The target is a DUF1311 domain-containing protein from Gammaproteobacteria.

Target sequence: MGSLRSLRLLRRQLSLGVRPMRIYVHTLRSIALIVLGLCSVDSVQASTAQCDGNTLEIQTCMAKKLDKANTRLARYLTAAQARIDKDFGSRPNLKTAQAAWVHYRELECGDVFELWAQGTYRTTASSECMLRLTKERTHEIWQAYLTYQDSTPPLLPEPR

Starting minibinder sequence: EEKLREFLKKLSKKQKRAFKDLLENGPEGTDRAKAILKFMAKNGYKFEGGSSVDSDDDSDLSDAAQEFFFLFLSMDPPSLLAMLRSV

Structure prediction before any mutation:
Amino acid sequence: MGSLRSLRLLRRQLSLGVRPMRIYVHTLRSIALIVLGLCSVDSVQASTAQCDGNTLEIQTCMAKKLDKANTRLARYLTAAQARIDKDFGSRPNLKTAQAAWVHYRELECGDVFELWAQGTYRTTASSECMLRLTKERTHEIWQAYLTYQDSTPPLLPEPR
Amino acid sequence: EEKLREFLKKLSKKQKRAFKDLLENGPEGTDRAKAILKFMAKNGYKFEGGSSVDSDDDSDLSDAAQEFFFLFLSMDPPSLLAMLRSV
């Protein structure tokens, strides 16, 4: 009785699988065209610098990016603190941990500055270090506090 | 950050010198962030949510004050001084 109905449902599911095969063939052809185009896209990779121009223009652009990244981190930390207060009811050490992390960032990116002992690239390299660590910290805070182990949507979008 | 720039723009020359002194000679870390919050409240900034920042206990901060707290923790004094000079 139940096995015949189950077999009919399985045949319907298998026949629906034929549609993905036709779509898959079209996507394979499209992928091949994209691969052929990649050889001509190499010149686009030469424009990977989002901050360009003279030294002042680059430093100004990097400062604006870092301000935006710090503002975003502050937003994520605030949401993390609110979740800690709501779900744990304890005194969080997030503020102390964050103060220690800020000190770590200062030392790490200070060492990057010293590694470029000569030349004008020192400030750019240090600013890139600051930006990278700040974005990484935002993702760590998101992953630790703003996600769930089940399928519940995160409290804030995954920072990229 | 835009709200911070707007607040700094409205400060008198005397208040800007006081803020500069706070950044150069004041506390560091979490104590600096608290001191800047107190400076803002003392000098006319109204935090949304009505939280008091005059308390020594930072557990009572509103979400708006918390966001400023974490922002000031992350921004170094040279960046804040540069923002002050730009307005």

Every structure and every effect on binding here is a computed prediction, not a measurement.

Problem: Gln66, in binder helix 4, rests against the target's Thr78 and hydrogen-bonds to its Lys95. Is it true that Q66F would leave binding unaffected?

Solution: No, binding is predicted to drop, and the starting design remains the parent. No reliable binding arrangement emerges, but a large, nonpolar ring may suit these polar neighbours poorly.

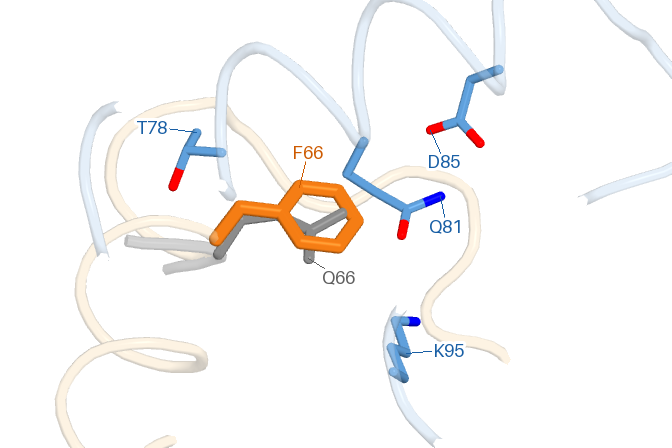
Q66F near target Thr78, Gln81, Asp85 and Lys95, with the old side chain gray, the new one orange and target residues blue. The close-ups each come from a single predicted structure, whose polar contacts are dashed; the text goes by what most predictions agree on, which may be fewer bonds.

Problem: Phe70, also in binder helix 4, lies against target Ala74, Leu77, Thr78, Gln81 and Lys95, while binder loop residue Met75 grazes target Asp67 and Asn70. Would F70L/M75H be considered an affinity-maturing change?

Solution: No, predicted affinity erodes sharply, and the candidate cannot be placed with confidence. Leucine probably fills less of the broad patch under the ring, though His75 may share the blame.

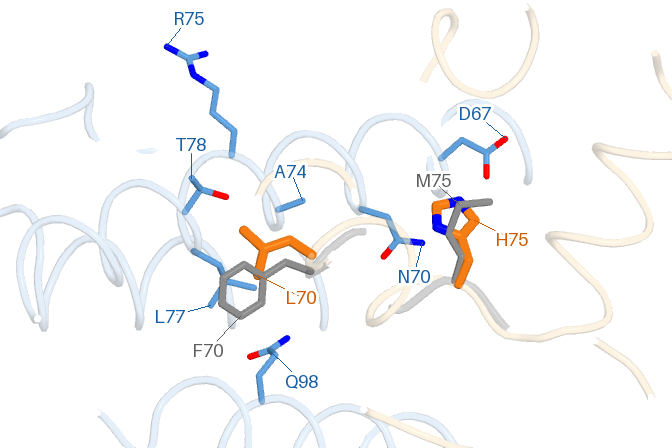
F70L/M75H overlaid on the parent's pose, near target Asp67, Asn70, Ala74, Leu77 and Thr78.

Problem: Asp58, in a binder loop, meets target Lys95 through packing, a salt bridge and a backbone hydrogen bond. Could D58I weaken the interaction?

Solution: Unlikely; it is predicted to strengthen it, and this candidate becomes the parent. Ile58 now leans on target Gln81. Binder Asp56 gains a backbone hydrogen bond to target Lys95, and binder Ser59 a hydrogen bond to target Asp85. These loop contacts apparently outweigh the costs at target Lys95, which loses the salt bridge and its bond to binder Gln66, and now has binder Lys34's like charge nearby.

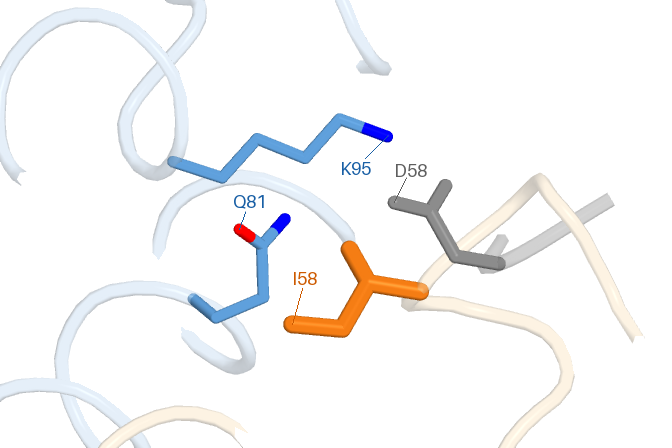
D58I with target Gln81 and Lys95.

Problem: The binder's Asp56 makes that backbone bond to target Lys95. Its Glu67, in helix 4, lies against target Ala74 and Arg75, with a backbone hydrogen bond to Thr78. Would D56Y/E67Y hurt how this binder sticks?

Solution: Yes, it is predicted to hurt badly. With no trustworthy complex to inspect, we can only suspect added bulk or lost negative charge near basic target residues.

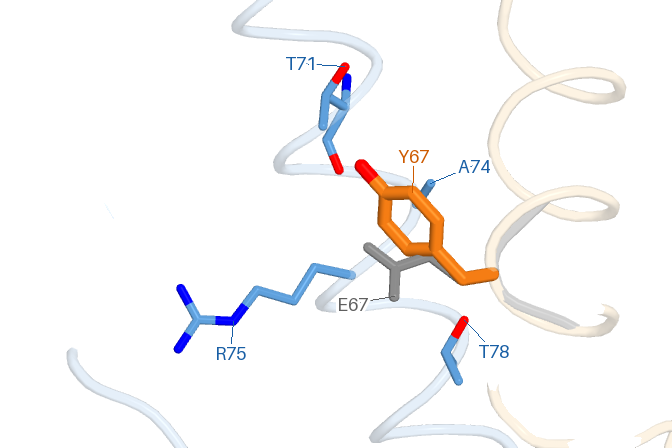
E67Y overlaid on the parent's pose, near target Thr71, Ala74, Arg75 and Thr78.

Problem: In the binder's loops, Ser59 hydrogen-bonds to target Asp85, and Asp76 brushes target Leu66 and Met130. Is S59N/D76A an upgrade or a downgrade for binding?

Solution: A large predicted downgrade, with the binder's placement uncertain. Asparagine may not reproduce serine's short hydrogen-bonding reach, but the pair does not isolate that effect.

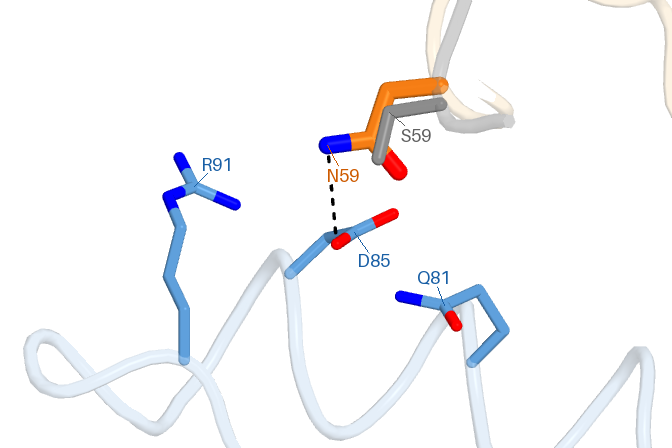
S59N with target Gln81, Asp85 and Arg91.

Problem: Glu1, at the binder's tip, hydrogen-bonds to target Thr71 and sits near the target's like-charged Asp67. Leu71, in binder helix 4, contacts target Asn70 and Ala74. Is it true that E1A/L71G would leave binding unaffected?

Solution: No, modelled binding drops steeply, and no dependable pose remains. Glycine removes leucine's packing surface and tends to loosen helices, a plausible cause, although alanine also gives up a polar side chain.

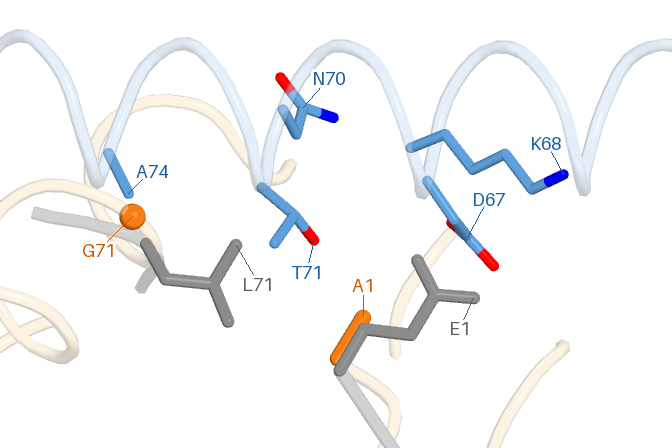
E1A/L71G overlaid on the parent's pose, near target Asp67, Asn70, Thr71 and Ala74.

Problem: In the current parent, Phe70 nestles among target Ala74, Leu77, Thr78, Gln81 and Leu94. Would F70N count as affinity-maturing?

Solution: No, it severely erodes predicted affinity, leaving the binding geometry unresolved. Here the mutation stands alone, so the loss belongs to this position. A small, polar amide presumably cannot replace a ring against the target's leucines.

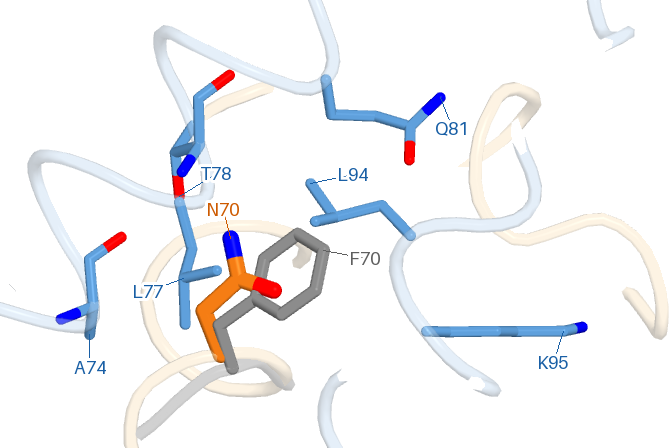
F70N overlaid on the parent's pose, near target Ala74, Leu77, Thr78, Gln81 and Leu94.

Problem: Binder Asp76 skims target Leu66 and Met130, and Met83, in binder helix 5, only just reaches target Asp67. Could D76Y/M83H weaken the interaction?

Solution: Yes, it is expected to weaken it greatly. The candidate has no convincing placement, and such light original contacts do not explain the loss.

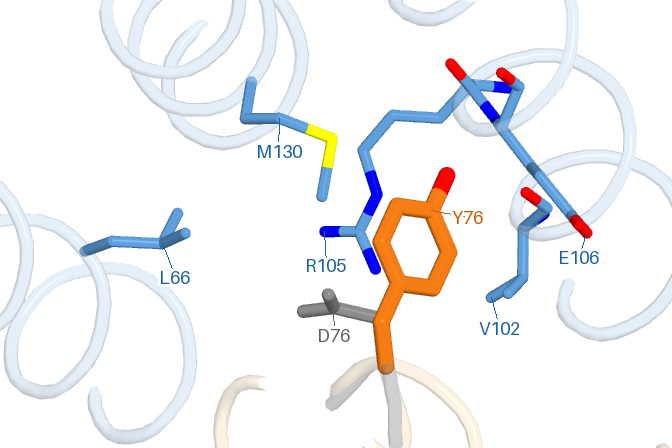
D76Y overlaid on the parent's pose, near target Leu66, Val102, Arg105, Glu106 and Met130.

Problem: The binder's Glu1 and Ser59 hydrogen-bond to target Thr71 and Asp85 respectively, with Glu1 also close to target Asp67. Would E1R/S59K hurt the binder's grip?

Solution: Yes, it is predicted to hurt a great deal, and no clear pose emerges. Positive charges near aspartates look attractive, but long side chains may not fit where the original hydrogen bonds form. Either mutation could be responsible.

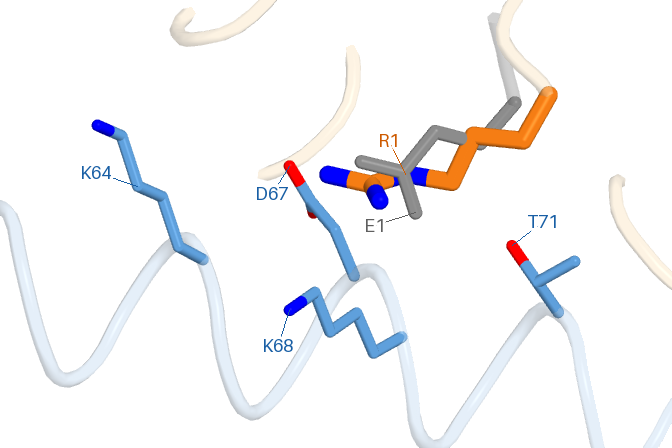
E1R overlaid on the parent's pose, near target Lys64, Asp67, Lys68 and Thr71.

Problem: Binder Leu71 sits against target Asn70 and Ala74. For binding, is L71R an upgrade or a downgrade?

Solution: A predicted downgrade. Arg71 forms a salt bridge with target Asp67 in place of leucine's packing. The likely lesson is that a charge pair on a flexible side chain does not repay the snug nonpolar contact lost here.

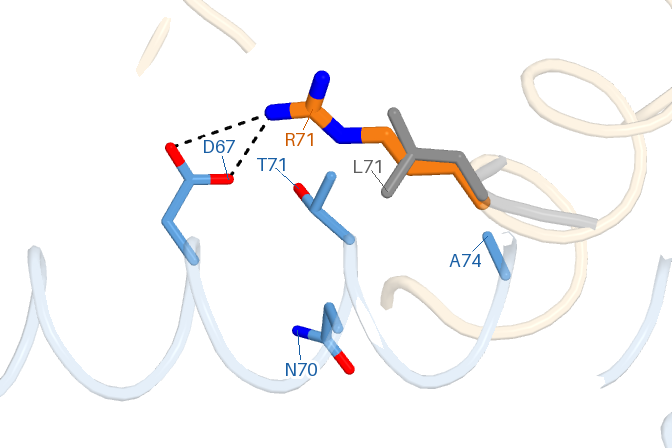
L71R with target Asp67, Asn70, Thr71 and Ala74.

Problem: Binder Asp56 has its backbone bond to target Lys95, and binder Phe70 covers the patch around target Leu77 and Leu94. Is it true that D56E/F70V would leave binding unaffected?

Solution: No, computed binding falls heavily, with no reliable complex. Valine is hydrophobic but much smaller than phenylalanine. Lost coverage would fit the leucine and asparagine candidates too, although D56E may contribute.

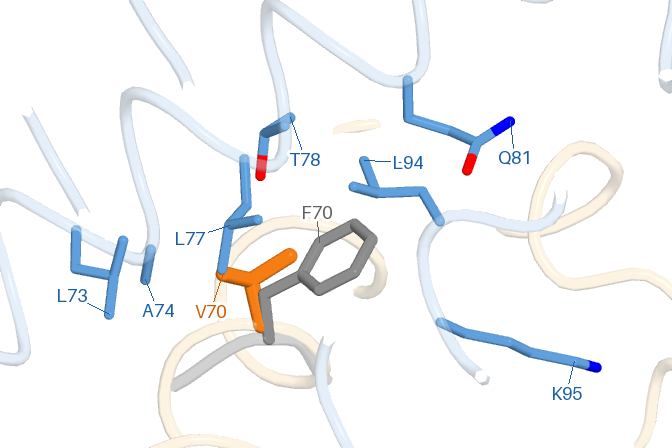
F70V overlaid on the parent's pose, near target Ala74, Leu77, Thr78, Gln81 and Leu94.

Problem: In binder helix 4, Glu67 contacts target Ala74, Arg75 and Thr78. Ser74, on the same helix, hydrogen-bonds to target Gln98 and has a backbone bond to target Arg105. Would E67Q/S74A mature affinity?

Solution: No, predicted affinity erodes markedly, and the binder's position becomes uncertain. These mutations look mild, yet one removes a charge beside an arginine and the other a hydroxyl. Either loss could matter.

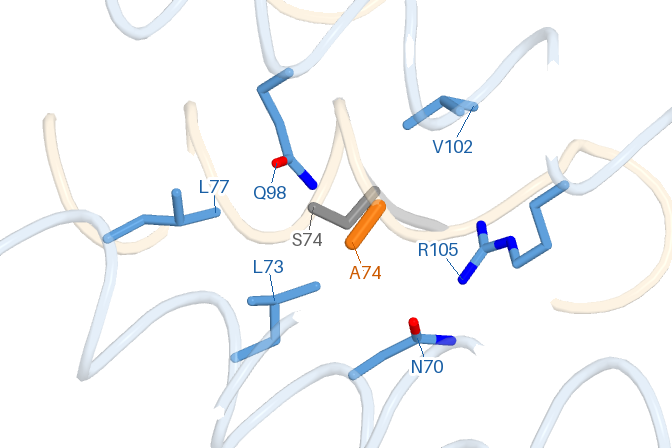
S74A overlaid on the parent's pose, near target Asn70, Leu73, Gln98 and Arg105.

Problem: Binder loop residue Asp76 makes only glancing contact with target Leu66 and Met130. Could D76S weaken the interaction?

Solution: Unlikely; predicted binding stays similar, and the parent is kept. Ser76 has no persistent target contact. Binder Ser74 trades its bond to target Gln98 for packing against target Asn70, while binder Phe70 and Leu71 lose touch with target Gln81 and Ala74 respectively. The aspartate's charge seems dispensable.

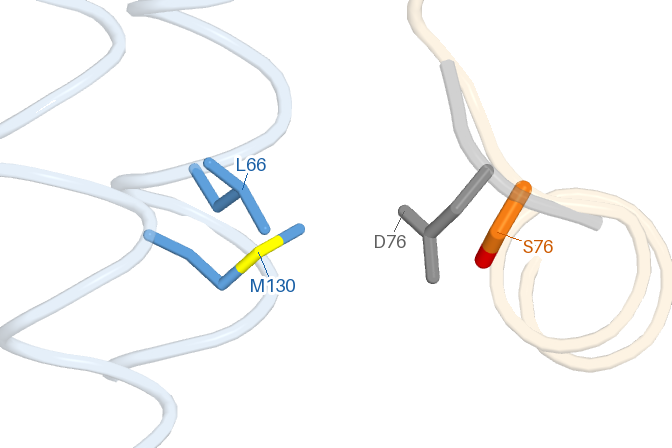
D76S with target Leu66 and Met130.

Problem: Binder Glu1 hydrogen-bonds to target Thr71 while sitting beside the target's acidic Asp67. Would E1Y hurt how the binder sticks?

Solution: Yes, it is predicted to hurt. The binder adopts a different pose, with Tyr1 against target Glu106, Gly110 and Phe113. The ring may favor a competing, less satisfactory arrangement.

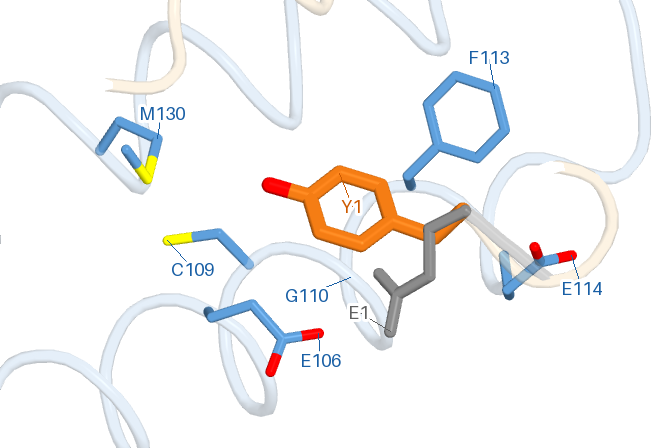
E1Y with the parent overlaid on the candidate's pose, near target Glu106, Gly110 and Phe113.

Problem: Thr30, in binder helix 3, leans against target Lys95. Is T30D an upgrade or a downgrade for binding?

Solution: A downgrade, as modelled. Asp30 gains a salt bridge to target Lys95, but binder Leu71 loses contact with target Ala74, and binder Ser74 loses its bond to target Gln98. Perhaps the short aspartate reaches the lysine only by unsettling helix 4.

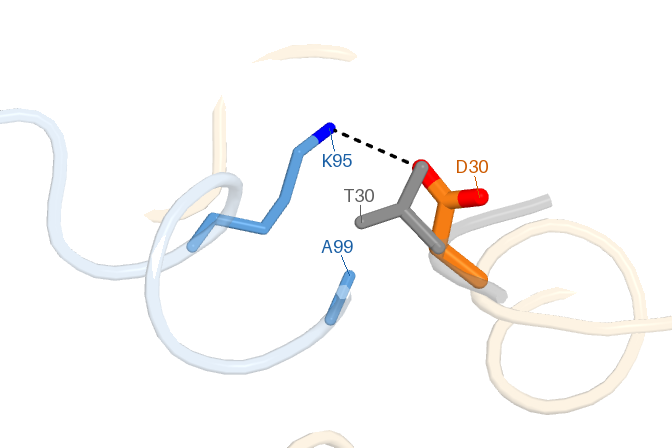
T30D with target Lys95 and Ala99.

Problem: Binder Ile58 rests on target Gln81, and binder Glu67 meets target Ala74, Arg75 and Thr78. Is it true that I58G/E67W would leave binding unaffected?

Solution: No, predicted binding plunges, and no credible pose is found. Glycine may slacken the loop, while tryptophan adds bulk and, like tyrosine and glutamine before it, removes the charge at position 67. The effects cannot be separated.

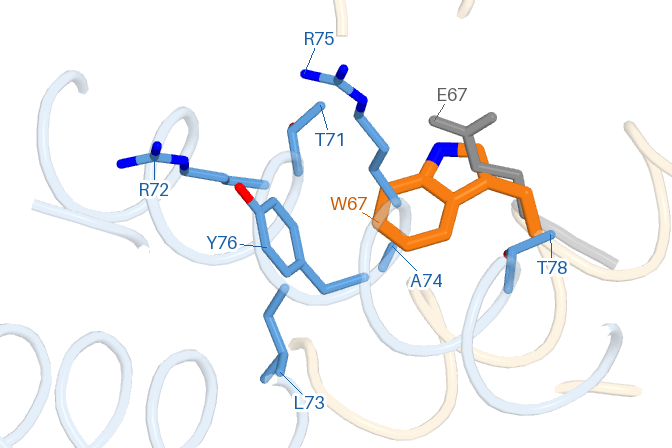
E67W overlaid on the parent's pose, near target Thr71, Ala74, Arg75 and Thr78.

Problem: Binder Glu1 bonds to target Thr71 beside target Asp67, and binder Thr30 touches target Lys95. Would E1S/T30E be considered affinity-maturing?

Solution: Yes, predicted affinity rises greatly, and this candidate becomes the parent. Ser1 hydrogen-bonds to target Asp67 and rests against target Thr71. Glu30 forms a salt bridge with the target's Lys95, packs against that lysine and its Ala99, and hydrogen-bonds to its Thr96. Target Lys95 also gains packing from binder Leu73, is freed from the nearby charge of binder Lys34, and loses its bond to binder Asp56. Serine plausibly relieves repulsion, and glutamate may supply the reach that aspartate lacks, but neither earns the credit alone.

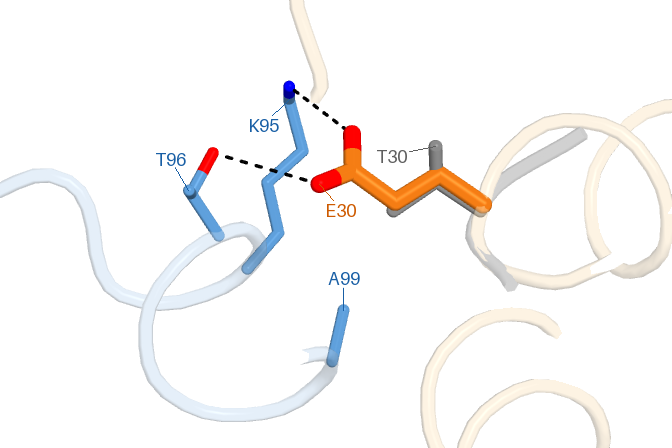
T30E with target Lys95, Thr96 and Ala99.

Problem: In binder helix 4, Asp63 grazes target Thr78, and its neighbour Ala64 has no lasting target contact. Could D63E/A64E weaken the interaction?

Solution: Unlikely; it is predicted to strengthen it, and both mutations are kept. Glu63 still only brushes target Thr78 and Glu64 finds no steady partner, so contacts do not explain the gain. A change in overall charge, or glutamate's greater helix preference over aspartate, might contribute.

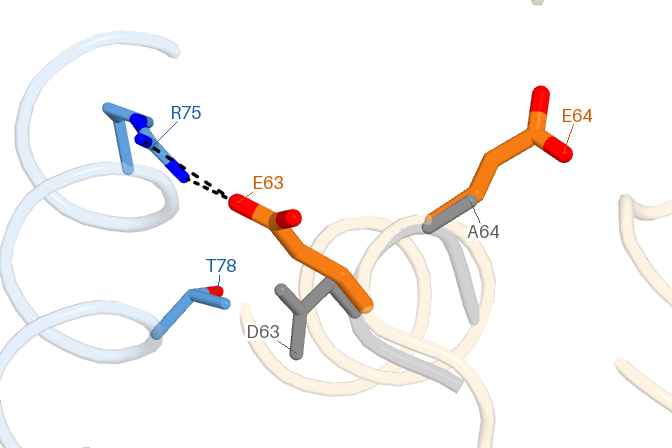
D63E/A64E with target Arg75 and Thr78.

This last candidate is the best overall. It carries E1S/T30E/D58I/D63E/A64E, has a confidently modelled interface, and is predicted to bind far better than the start.

Final sequence: SEKLREFLKKLSKKQKRAFKDLLENGPEGEDRAKAILKFMAKNGYKFEGGSSVDSDDISDLSEEAQEFFFLFLSMDPPSLLAMLRSV

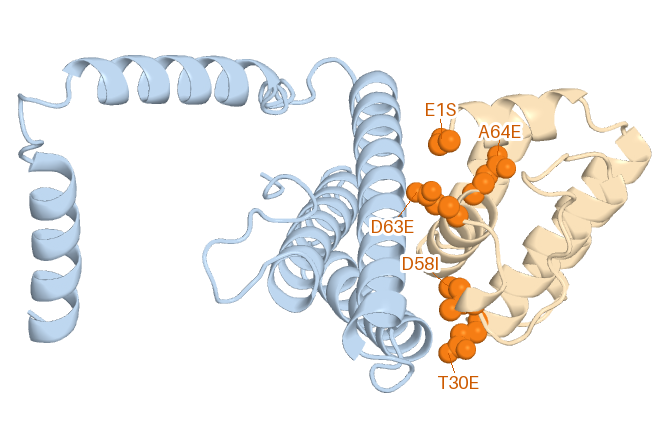
The whole final complex, with the target pale blue, the binder pale orange and side chains that differ from the start as orange spheres.

What, then, does this target want? The predictions favor a nonpolar face on binder helix 4, laid against the target's helices. At its heart, Phe70 covers the patch around target Leu77 and Leu94, and binder Leu71 meets target Asn70 and Ala74. Binder Phe69 and Leu73, both untested, pack against target Lys95. Keeping binder Glu67 beside target Arg75 and binder Ser74 bonded to target Gln98 and Arg105 also looks favorable, though that evidence comes from paired mutations.

Around this core, the predictions favor a long acidic side chain at binder position 30, reaching target Lys95 and Thr96, together with a small polar residue at position 1. They favor isoleucine at 58 against target Gln81, probably serine at 59 for target Asp85, and the glutamate pair at 63 and 64. Binder Arg5 keeps its salt bridge to target Asp67, and position 76 tolerates serine.

They disfavor shrinking binder Phe70, giving up the packing of binder Leu71, and placing aromatic rings at positions 1 or 66. They also warn against chasing a salt bridge at the expense of existing contacts: L71R and T30D each gain one, and each is predicted to bind less well.